# Reading a nanobody interface with a bacterial lipocalin-like protein

The starting design was a 113-residue nanobody set against a bacterial lipocalin-like domain-containing protein. All structures and binding effects described here came from computational prediction, with no laboratory measurement behind them.

Target: MDPLLQHWIHSHEEDTDTEMVFRPASFNFPPARGRKGFELSPDGALIDYGIGPADRRQQTSGKWKRTGDDLTLDAGARRVLKIVSVSNDRLVAKK

Starting nanobody: QVQLQESGGGLVQAGGSLRLSCAASGNTFSDNPYGWYRQAPGKEREFVAAIFLLGNIKYADSVKGRFTISRDNAKNTVYLQMNSLKPEDTAVYYCASDLREYWGQGTQVTVSS

Computed backbone of the complex, before any changes:
């Protein structure tokens, strides 16, 4: 089973200067307004959860793929996250 | 804005079953992920289950295998089927939309031994 195939929520409180941490919805997040994240499916589909106009949560459909440690997320704007580690309950990527 | 209303709570003996419903009104139901959370007296609110836009489903370890989350887009309703209930499942159960952005009022579930 590929642990990447989840809905990931940015746990910005766990970030370091060089790394971002993502957690699944089962993680006990502190209260916050609007968290960024993304959802990955086996067929290559992506939903990106960002902040849009007027600070409203924005969902954008796209495509994803992984090549080695590079996780490419393409939902209008393309970004690449370099995966440091991934498990069922934690995803760490370089900024 | 999204309004959420839970129903289906009550008193049940251990080993029994309940089905909770969360009716959503307002903005587009099918564009949101939904989840169930619960809060027991004296404890922090904890995650129970969530259903996401691309079909991913997540359960807390404590309920995996006993609870099933589902959604009916035609009825704008999310369900939590709770089987093999235990006294430690006693809590107020809350439906949440958009991963905790919008909350219902909660429904009490009490499991007696």
């Amino acid at each position: 089973m590929d642990p990447l195939l989840q809905h990931w929520i940015h746990s910005h409180e766990e970030d370091t200067d060089t790394e971002m941490v993502f957690r699944p919805a089962s993680f006990n997040f502190p209260p916050a307004r609007g968290r960024k994240g993304f959802e990955l499916s086996p067929d290559g589909a992506l939903i990106d959860y960002g902040i849009g106009p007027a600070d409203r949560r924005q969902q954008t459909s796209g495509k994803w793929k992984r090549t080695g440690d590079d996780l490419t997320l393409d939902a209008g704007a393309r970004r690449v996250l370099k995966i440091v580690s991934v498990s069922n309950d934690r995803l760490v990527a370089k900024k | 804005q999204v309004q959420l209303q839970e129903s289906g709570g009550g008193l049940v003996q251990a080993g029994g079953s309940l089905r909770l419903s969360c009716a959503a009104s307002g903005n587009t139901f099918s564009d949101n992920p939904y989840g169930w959370y619960r809060q027991a007296p004296g404890k922090e609110r904890e995650f129970v289950a969530a259903i996401f836009l691309l079909g991913n489903i997540k359960y807390a370890d404590s309920v995996k295998g006993r609870f099933t989350i589902s959604r009916d887009n035609a009825k704008n309703t999310v369900y939590l089927q709770m089987n093999s209930l235990k006294p430690e499942d006693t809590a107020v159960y809350y439906c949440a939309s958009d991963l905790r952005e919008y909350w219902g009022q909660g429904t009490q579930v009490t499991v007696s031994s």

Numbering runs sequentially along each chain, without an antibody scheme, and substitutions always belong to the binder.

The binder's CDR2 lay along target strands, where Leu53, Leu54 and Asn56 hydrogen-bonded to target Glu39 and both leucines leaned on target Ile47. In CDR3, Asp98 formed a salt bridge with target Arg57, while Leu99 rested against target His7, Ile9 and Arg57. CDR1 reached target Gln59, and framework Phe47 covered target Ala25 and Ser26.

## CDR2 and its neighboring loops

Round 1 paired Phe52Trp with Asp98Glu and was predicted to be strongly affinity-reducing. Phe52 had sat against target His7, Ala25 and Glu39. The variant could not be placed reliably, perhaps because tryptophan crowded that space or the longer glutamate misaligned the Arg57 bridge.

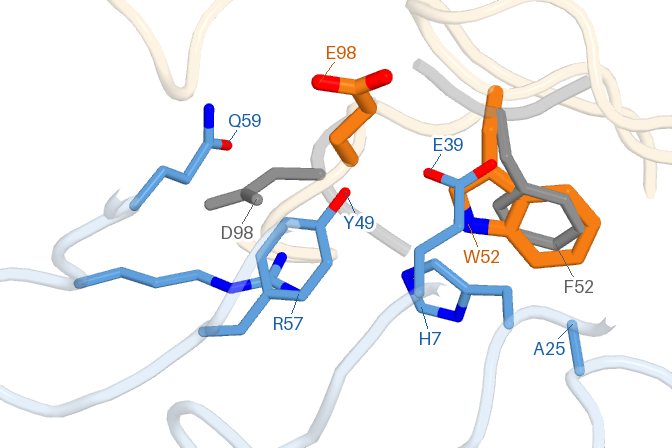
Phe52Trp and Asp98Glu on the earlier pose near target His7, Glu39 and Arg57, with old side chains gray, new ones orange and target residues blue. Dashes in these pictures mark polar contacts in a single prediction; the text follows the consensus of the predictions, so the two can differ.

Were the binder to take on round 2's Asp31Glu, Leu54Phe and Asn56Gly, the modelled result would be a large loss of binding. No dependable pose emerged. Leu54 had nestled among target Ser41, Ala45, Leu46 and Ile47, where a rigid ring may fit poorly, and glycine removed the side chain facing target Glu39.

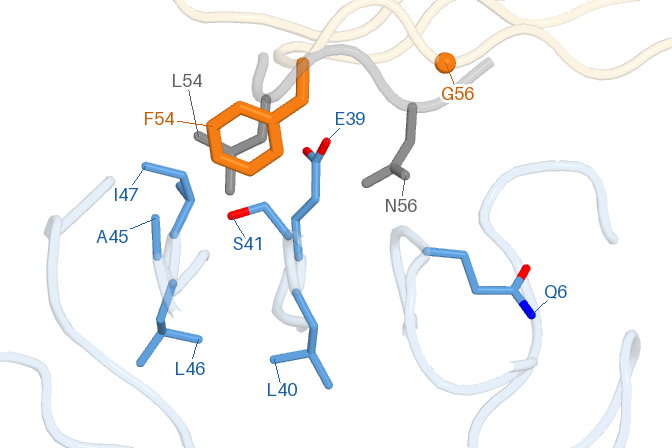
Leu54Phe and Asn56Gly near target Glu39, Leu40 and Ile47.

Round 3 tried Pro33Thr with Asn56Trp; binding dropped sharply, per the model. Pro33 had only grazed target Tyr49 and Gln59, but may have braced CDR1. Tryptophan could hardly have copied Asn56's bonds to target Glu39 and the Leu40 backbone, though the pose was too uncertain to tell.

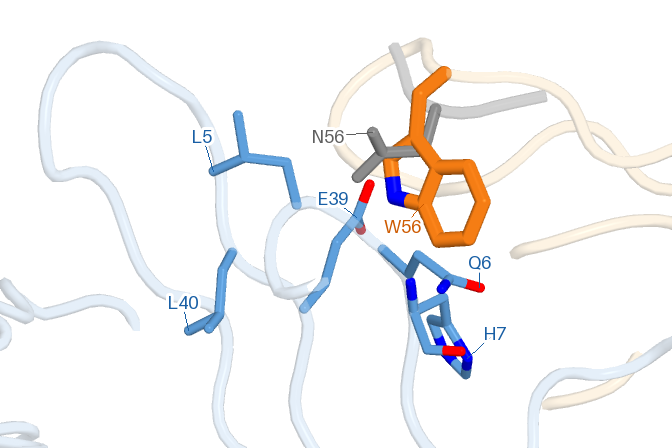
Asn56Trp on the earlier pose near target Gln6, Glu39 and Leu40.

Given Leu53Asp and Asp98Tyr, the round 4 variant was expected to fall far short of the current lead. It found no trustworthy placement. A carboxylate probably suited target Ile47 and Tyr49 less well than leucine had, and tyrosine lacked the charge to pair with target Arg57.

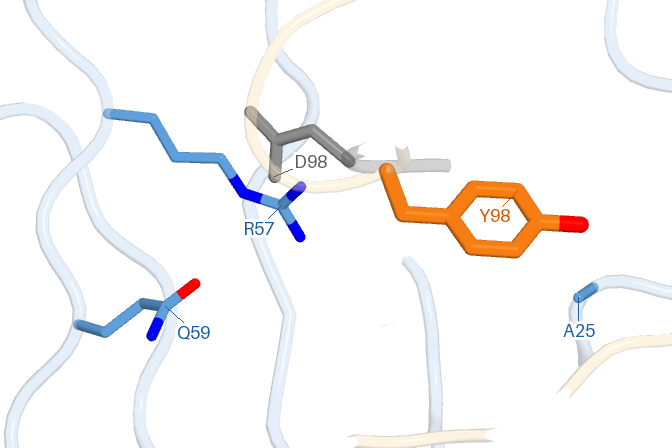
Asp98Tyr on the earlier pose near target Arg57 and Gln59.

Introduced in round 5, Asn56Leu, Lys58Asn and Leu99Tyr produced essentially no net change in predicted binding. Tyr99 hydrogen-bonded to target His7 and reached the target's Arg35 to Gly37 stretch, while binder Glu101 gained a salt bridge to target Arg33. However, Leu56 lost asparagine's hydrogen bonds, and binder Leu53 and Leu54 lost theirs to target Glu39. Gains and losses may have cancelled, and the starting design stayed.

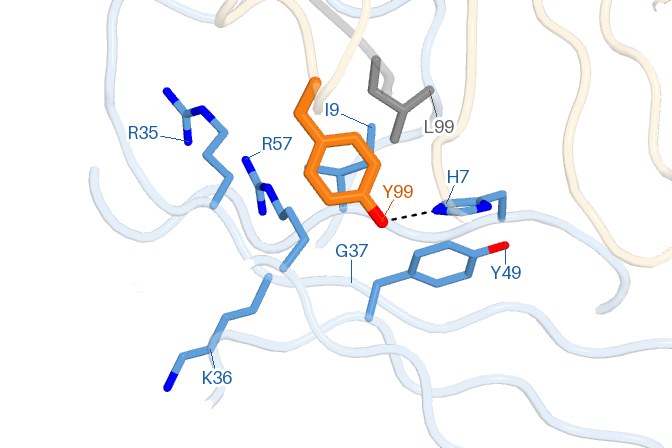
Leu99Tyr near target His7, Ile9, Arg35 and Tyr49.

Under round 6's Pro33Glu and Asn56Leu, the interface was predicted to become much weaker. No credible complex formed. Leucine again removed polar groups facing target Glu39, this time without Tyr99 to compensate, and losing proline may have loosened CDR1.

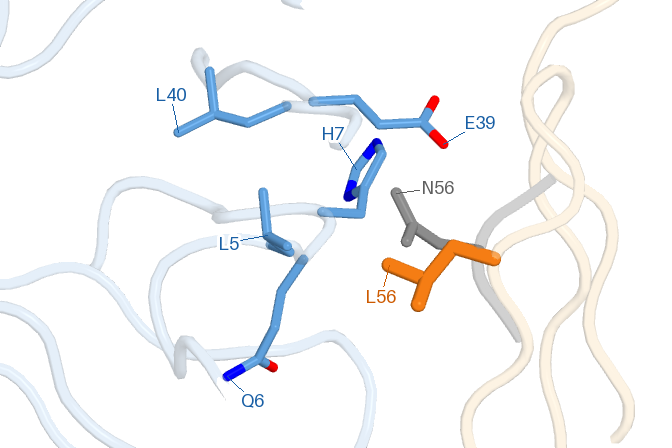
Asn56Leu on the earlier pose near target Gln6, Glu39 and Leu40.

Round 7 combined Leu53Ile with Asp98Arg and was computed to be strongly affinity-reducing. The pose was unresolved. Isoleucine kept a nonpolar surface for target Ile47, albeit differently branched, whereas arginine put a positive charge where aspartate had attracted target Arg57.

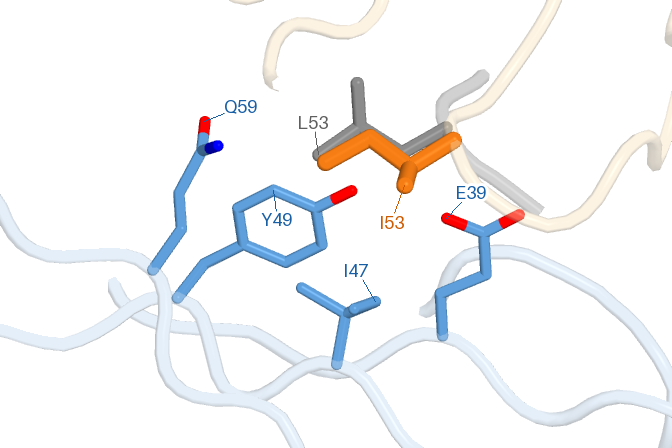
Leu53Ile near target Glu39, Ile47 and Tyr49.

With Phe52Gly and Leu99Gln in round 8, the predicted result was an improvement in binding. Gly52 gave up most of the ring's contacts, but binder Pro33 now met target His7 and Asn56 added a backbone bond to target Glu39. Gln99 hydrogen-bonded to the target's Arg35 backbone, which leucine's side chain could not do. Removing bulk may have let the binder settle closer, and this variant became the current lead.

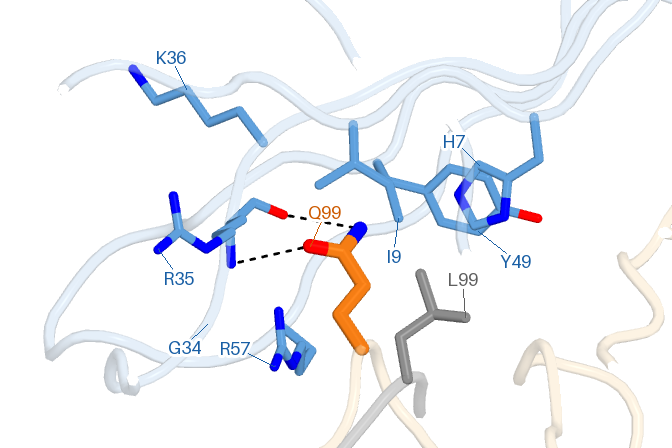
Leu99Gln near target Gly34, Arg35 and Lys36.

Round 9 tried Asn56Ser and Lys58Asn; modelled binding rose. Serine lost the bond to the target's Leu40 backbone but kept those to Glu39, suggesting that a small polar group sufficed. Asn58 traded lysine's contacts, including target Pro24 and Ser26, for a hydrogen bond to target Gln6, and the binder's Leu53 backbone bonded to target Tyr49. Both substitutions were carried forward.

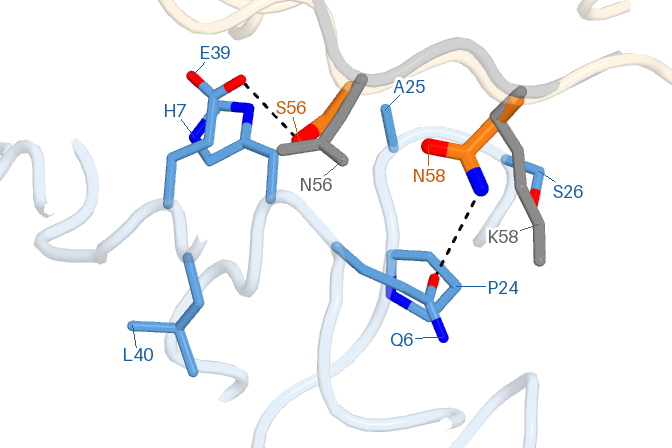
Asn56Ser and Lys58Asn near target Gln6, Pro24, Ser26 and Glu39.

## CDR3 and the target's arginine-rich face

Given Asn32Asp, Asp98Ser and Glu101Ile, the round 10 variant was expected to bind far less well than the current lead. All three original residues had engaged target Arg57, Asn32 by a hydrogen bond and the acids by salt bridges. Afterward, Asp32 merely brushed target Gln59, Ser98 had no stable partner and Ile101 lay against target Gly34. Abandoning Arg57 plausibly outweighed new backbone bonds elsewhere.

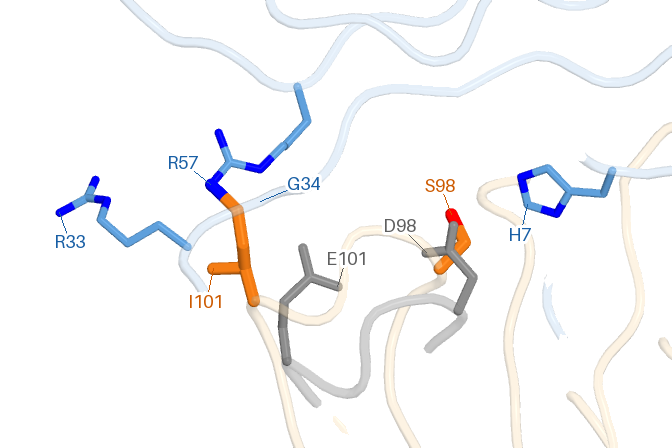
Glu101Ile and Asp98Ser near target His7, Gly34 and Arg57.

Introduced alone in round 11, Gln99Tyr produced a predicted gain in binding. Glutamine had touched target Gly34 and Arg35. Tyrosine gave up the Arg35 backbone bond but hydrogen-bonded to target His7 and spread across Ile9, Arg35, Lys36, Gly37, Tyr49 and Arg57. A large side chain with a polar tip seemed to fill this site better. Although binder Asn58 lost its bond to target Gln6, the variant became the current lead.

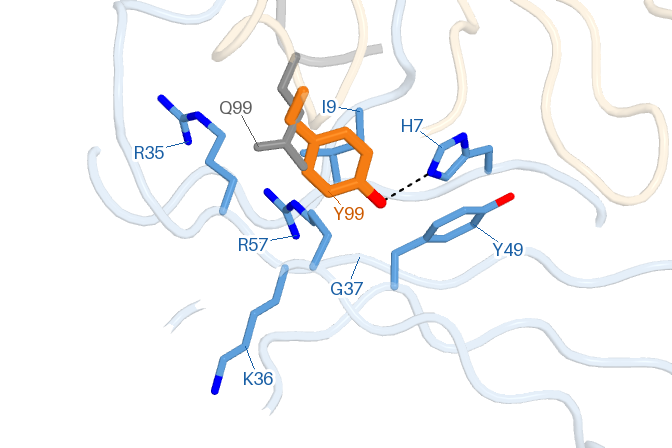
Gln99Tyr near target His7, Ile9, Arg35, Tyr49 and Arg57.

Under Gly52Arg and Tyr99Ile in round 12, the modelled interface became much weaker. The binder had no convincing position. Arginine restored bulk beside target His7 and Glu39, while isoleucine lacked tyrosine's reach and hydroxyl; either could have been responsible.

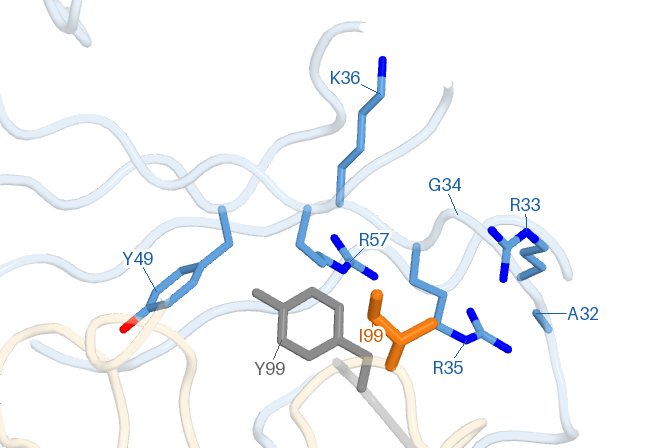
Tyr99Ile on the earlier pose near target Arg35, Tyr49 and Arg57.

Round 13 joined Tyr99Phe to Glu101Asp and was predicted to be strongly affinity-reducing. Though chemically conservative, the pair left the pose undetermined. Phenylalanine lacked the hydroxyl for bonding to target His7, and aspartate may have been too short to reach the target's Gly34 backbone as glutamate had.

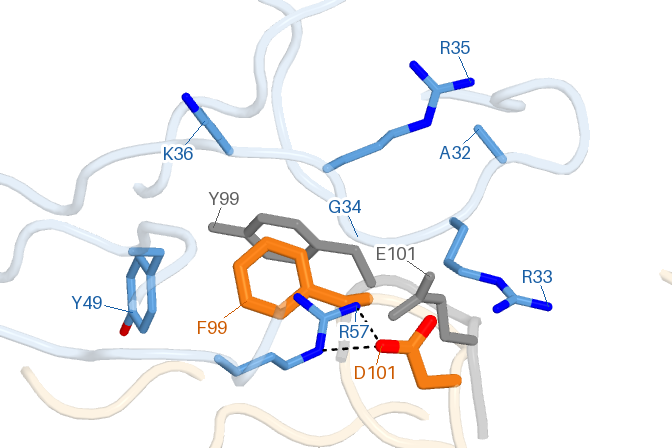
Tyr99Phe and Glu101Asp near target Arg33, Gly34 and Tyr49.

With Phe29Ile, Gly52Ala and Tyr99Arg in round 14, the computed result was an improvement in binding. Ile29 only skimmed target Gln59, while Ala52's methyl settled against target His7 and Glu39. Arg99 hydrogen-bonded to the backbones of target Arg35, Gly50 and Gln58, which may have offset the like charge of nearby target Arg57. Binder Asp31 also gained a salt bridge to Arg57, and binder Tyr34 bonded to His7. All three substitutions were kept, with their individual shares unknown.

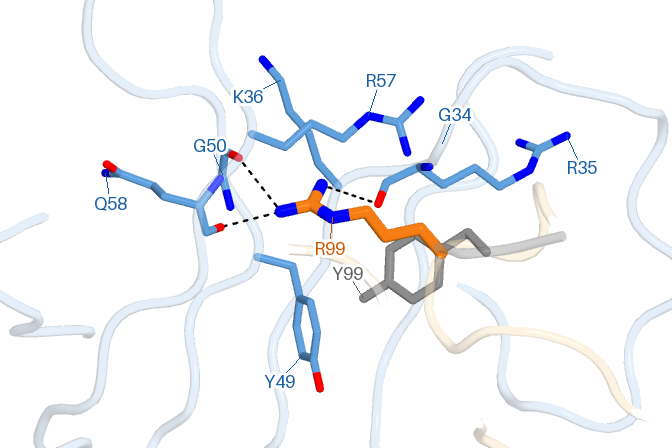
Tyr99Arg near target Arg35, Gly50, Arg57 and Gln58.

Round 15 tried Ser30Phe, Asp98Ala and Arg99His; predicted binding fell steeply. Phe30 added contact with target Gln58, but Ala98 lost the hydrogen bond that aspartate now made to target Tyr49. His99 kept the bonds to target Gly50 and Gln58 while holding Arg35 less extensively, and binder Asp31's bridge to target Arg57 disappeared. The thinner polar network probably mattered.

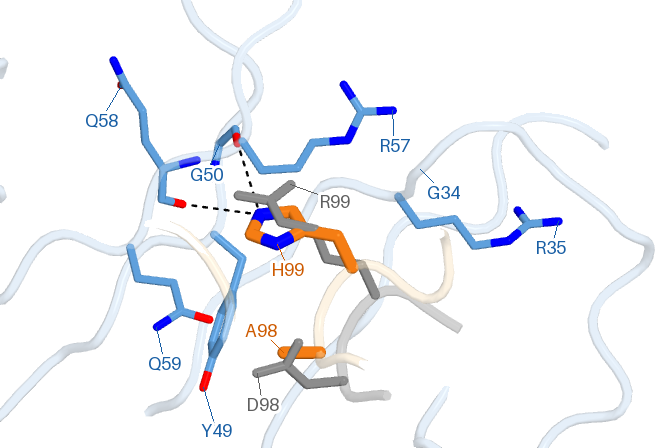
Arg99His and Asp98Ala near target Arg35, Tyr49, Gly50 and Gln58.

Given Asp98Arg alone, the round 16 variant was expected to trail the current lead by a wide margin. No reliable pose remained. The substitution removed the carboxylate bonded to target Tyr49 and brought a long cation to an already positive region, so both size and repulsion were plausible causes.

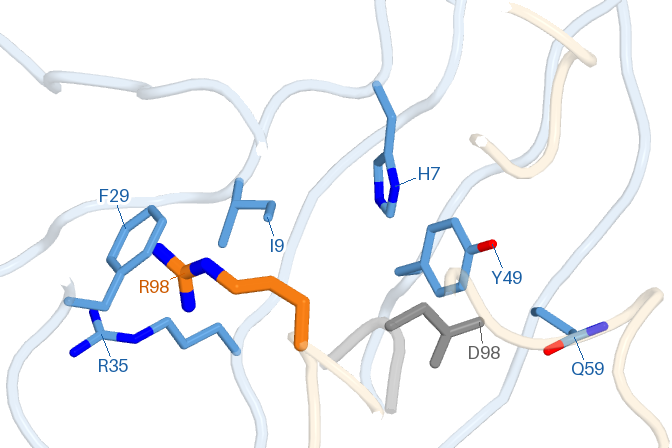
Asp98Arg on the earlier pose near target His7, Arg35 and Tyr49.

## The CDR1 edge and the target's loops

Introduced in round 17, Asn32Tyr produced a large predicted loss of binding. Asparagine had hydrogen-bonded to target Gln59, whereas tyrosine found no lasting contact. The binder shifted, breaking the bonds from its Tyr37 to the target's Ala25 backbone and from its Asp98 to target Tyr49. The ring apparently could not be accommodated in the previous arrangement.

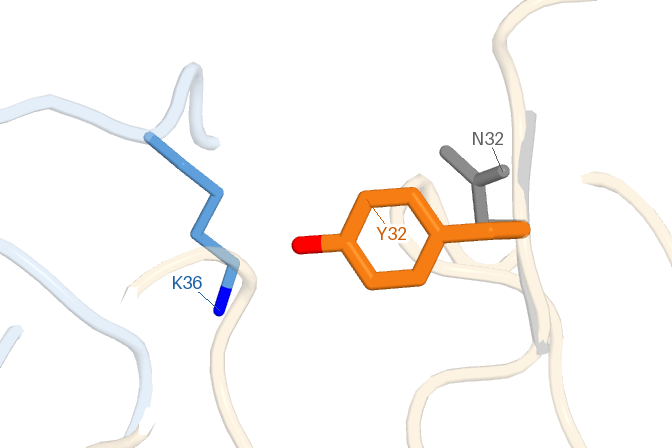
Asn32Tyr near target Lys36, with the old binder laid onto the new pose.

Under round 18's Arg100Lys, the interface was computed to become far weaker. Arg100 had lain against target Ile9 and Phe29 and bonded to the backbones of target Ala25 and Phe27. Lysine kept the charge but yielded no secure placement, suggesting that the flat guanidinium group and its spread of hydrogen-bond donors mattered.

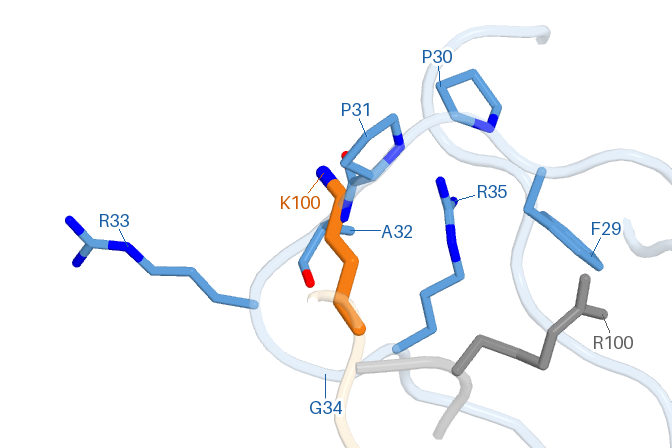
Arg100Lys on the earlier pose near target Phe29, Pro30 and Arg33.

Round 19 paired Gly55Asp with Glu101Phe and was predicted to be strongly affinity-reducing. The complex could not be modelled with confidence. Gly55's backbone had bonded to target Glu39, which an added acid might repel. Phenylalanine could supply neither Glu101's salt bridge to target Arg57 nor its bond to the target's Gly34 backbone.

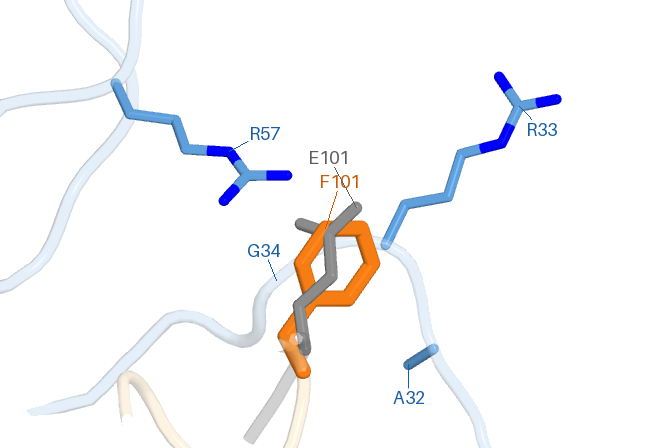
Glu101Phe on the earlier pose near target Arg33, Gly34 and Arg57.

## The whole interface

The best design was the round 14 variant, which differed from the start by Phe29Ile, Phe52Ala, Asn56Ser, Lys58Asn and Leu99Arg. It was predicted to bind far better than the starting design, with a confidently modelled interface.

Final nanobody: QVQLQESGGGLVQAGGSLRLSCAASGNTISDNPYGWYRQAPGKEREFVAAIALLGSINYADSVKGRFTISRDNAKNTVYLQMNSLKPEDTAVYYCASDRREYWGQGTQVTVSS

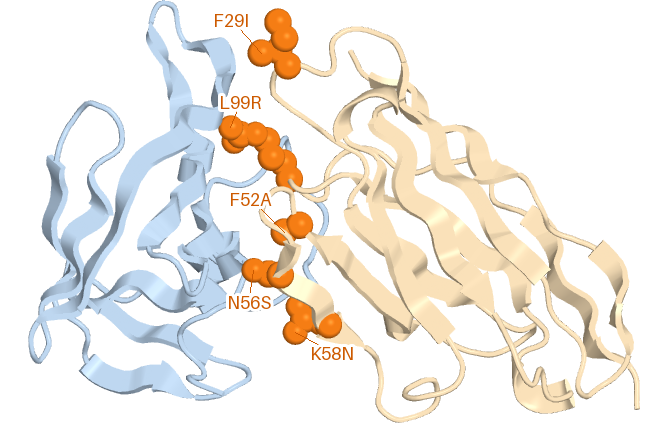
The final complex, with the target pale blue, the binder pale orange and side chains that differ from the start as orange spheres.

In CDR2, the predictions favored a backbone that hydrogen-bonded to target Glu39, supported by a small residue at 52, glycine at 55 and a small polar residue at 56. Leucines at 53 and 54 covered the nonpolar patch around target Ile47. Much of this evidence came from combined substitutions.

In CDR3, they favored a long side chain with a hydrogen-bonding tip at 99, as tyrosine or arginine provided, and arginine at 100 to grip the target's loop backbone. Asp98 served target Tyr49, while Glu101 and CDR1's Asp31 balanced target Arg57. Asn32 held target Gln59, and binder Tyr34, Tyr37 and Phe47 secured the surface around target His7 and Ala25.

The clearest things to avoid, each tested alone, were arginine at 98, tyrosine at 32 and lysine at 100. Less directly, the predictions also argued against added bulk at 52, replacing Pro33, and stripping away the acidic side chains around target Arg57.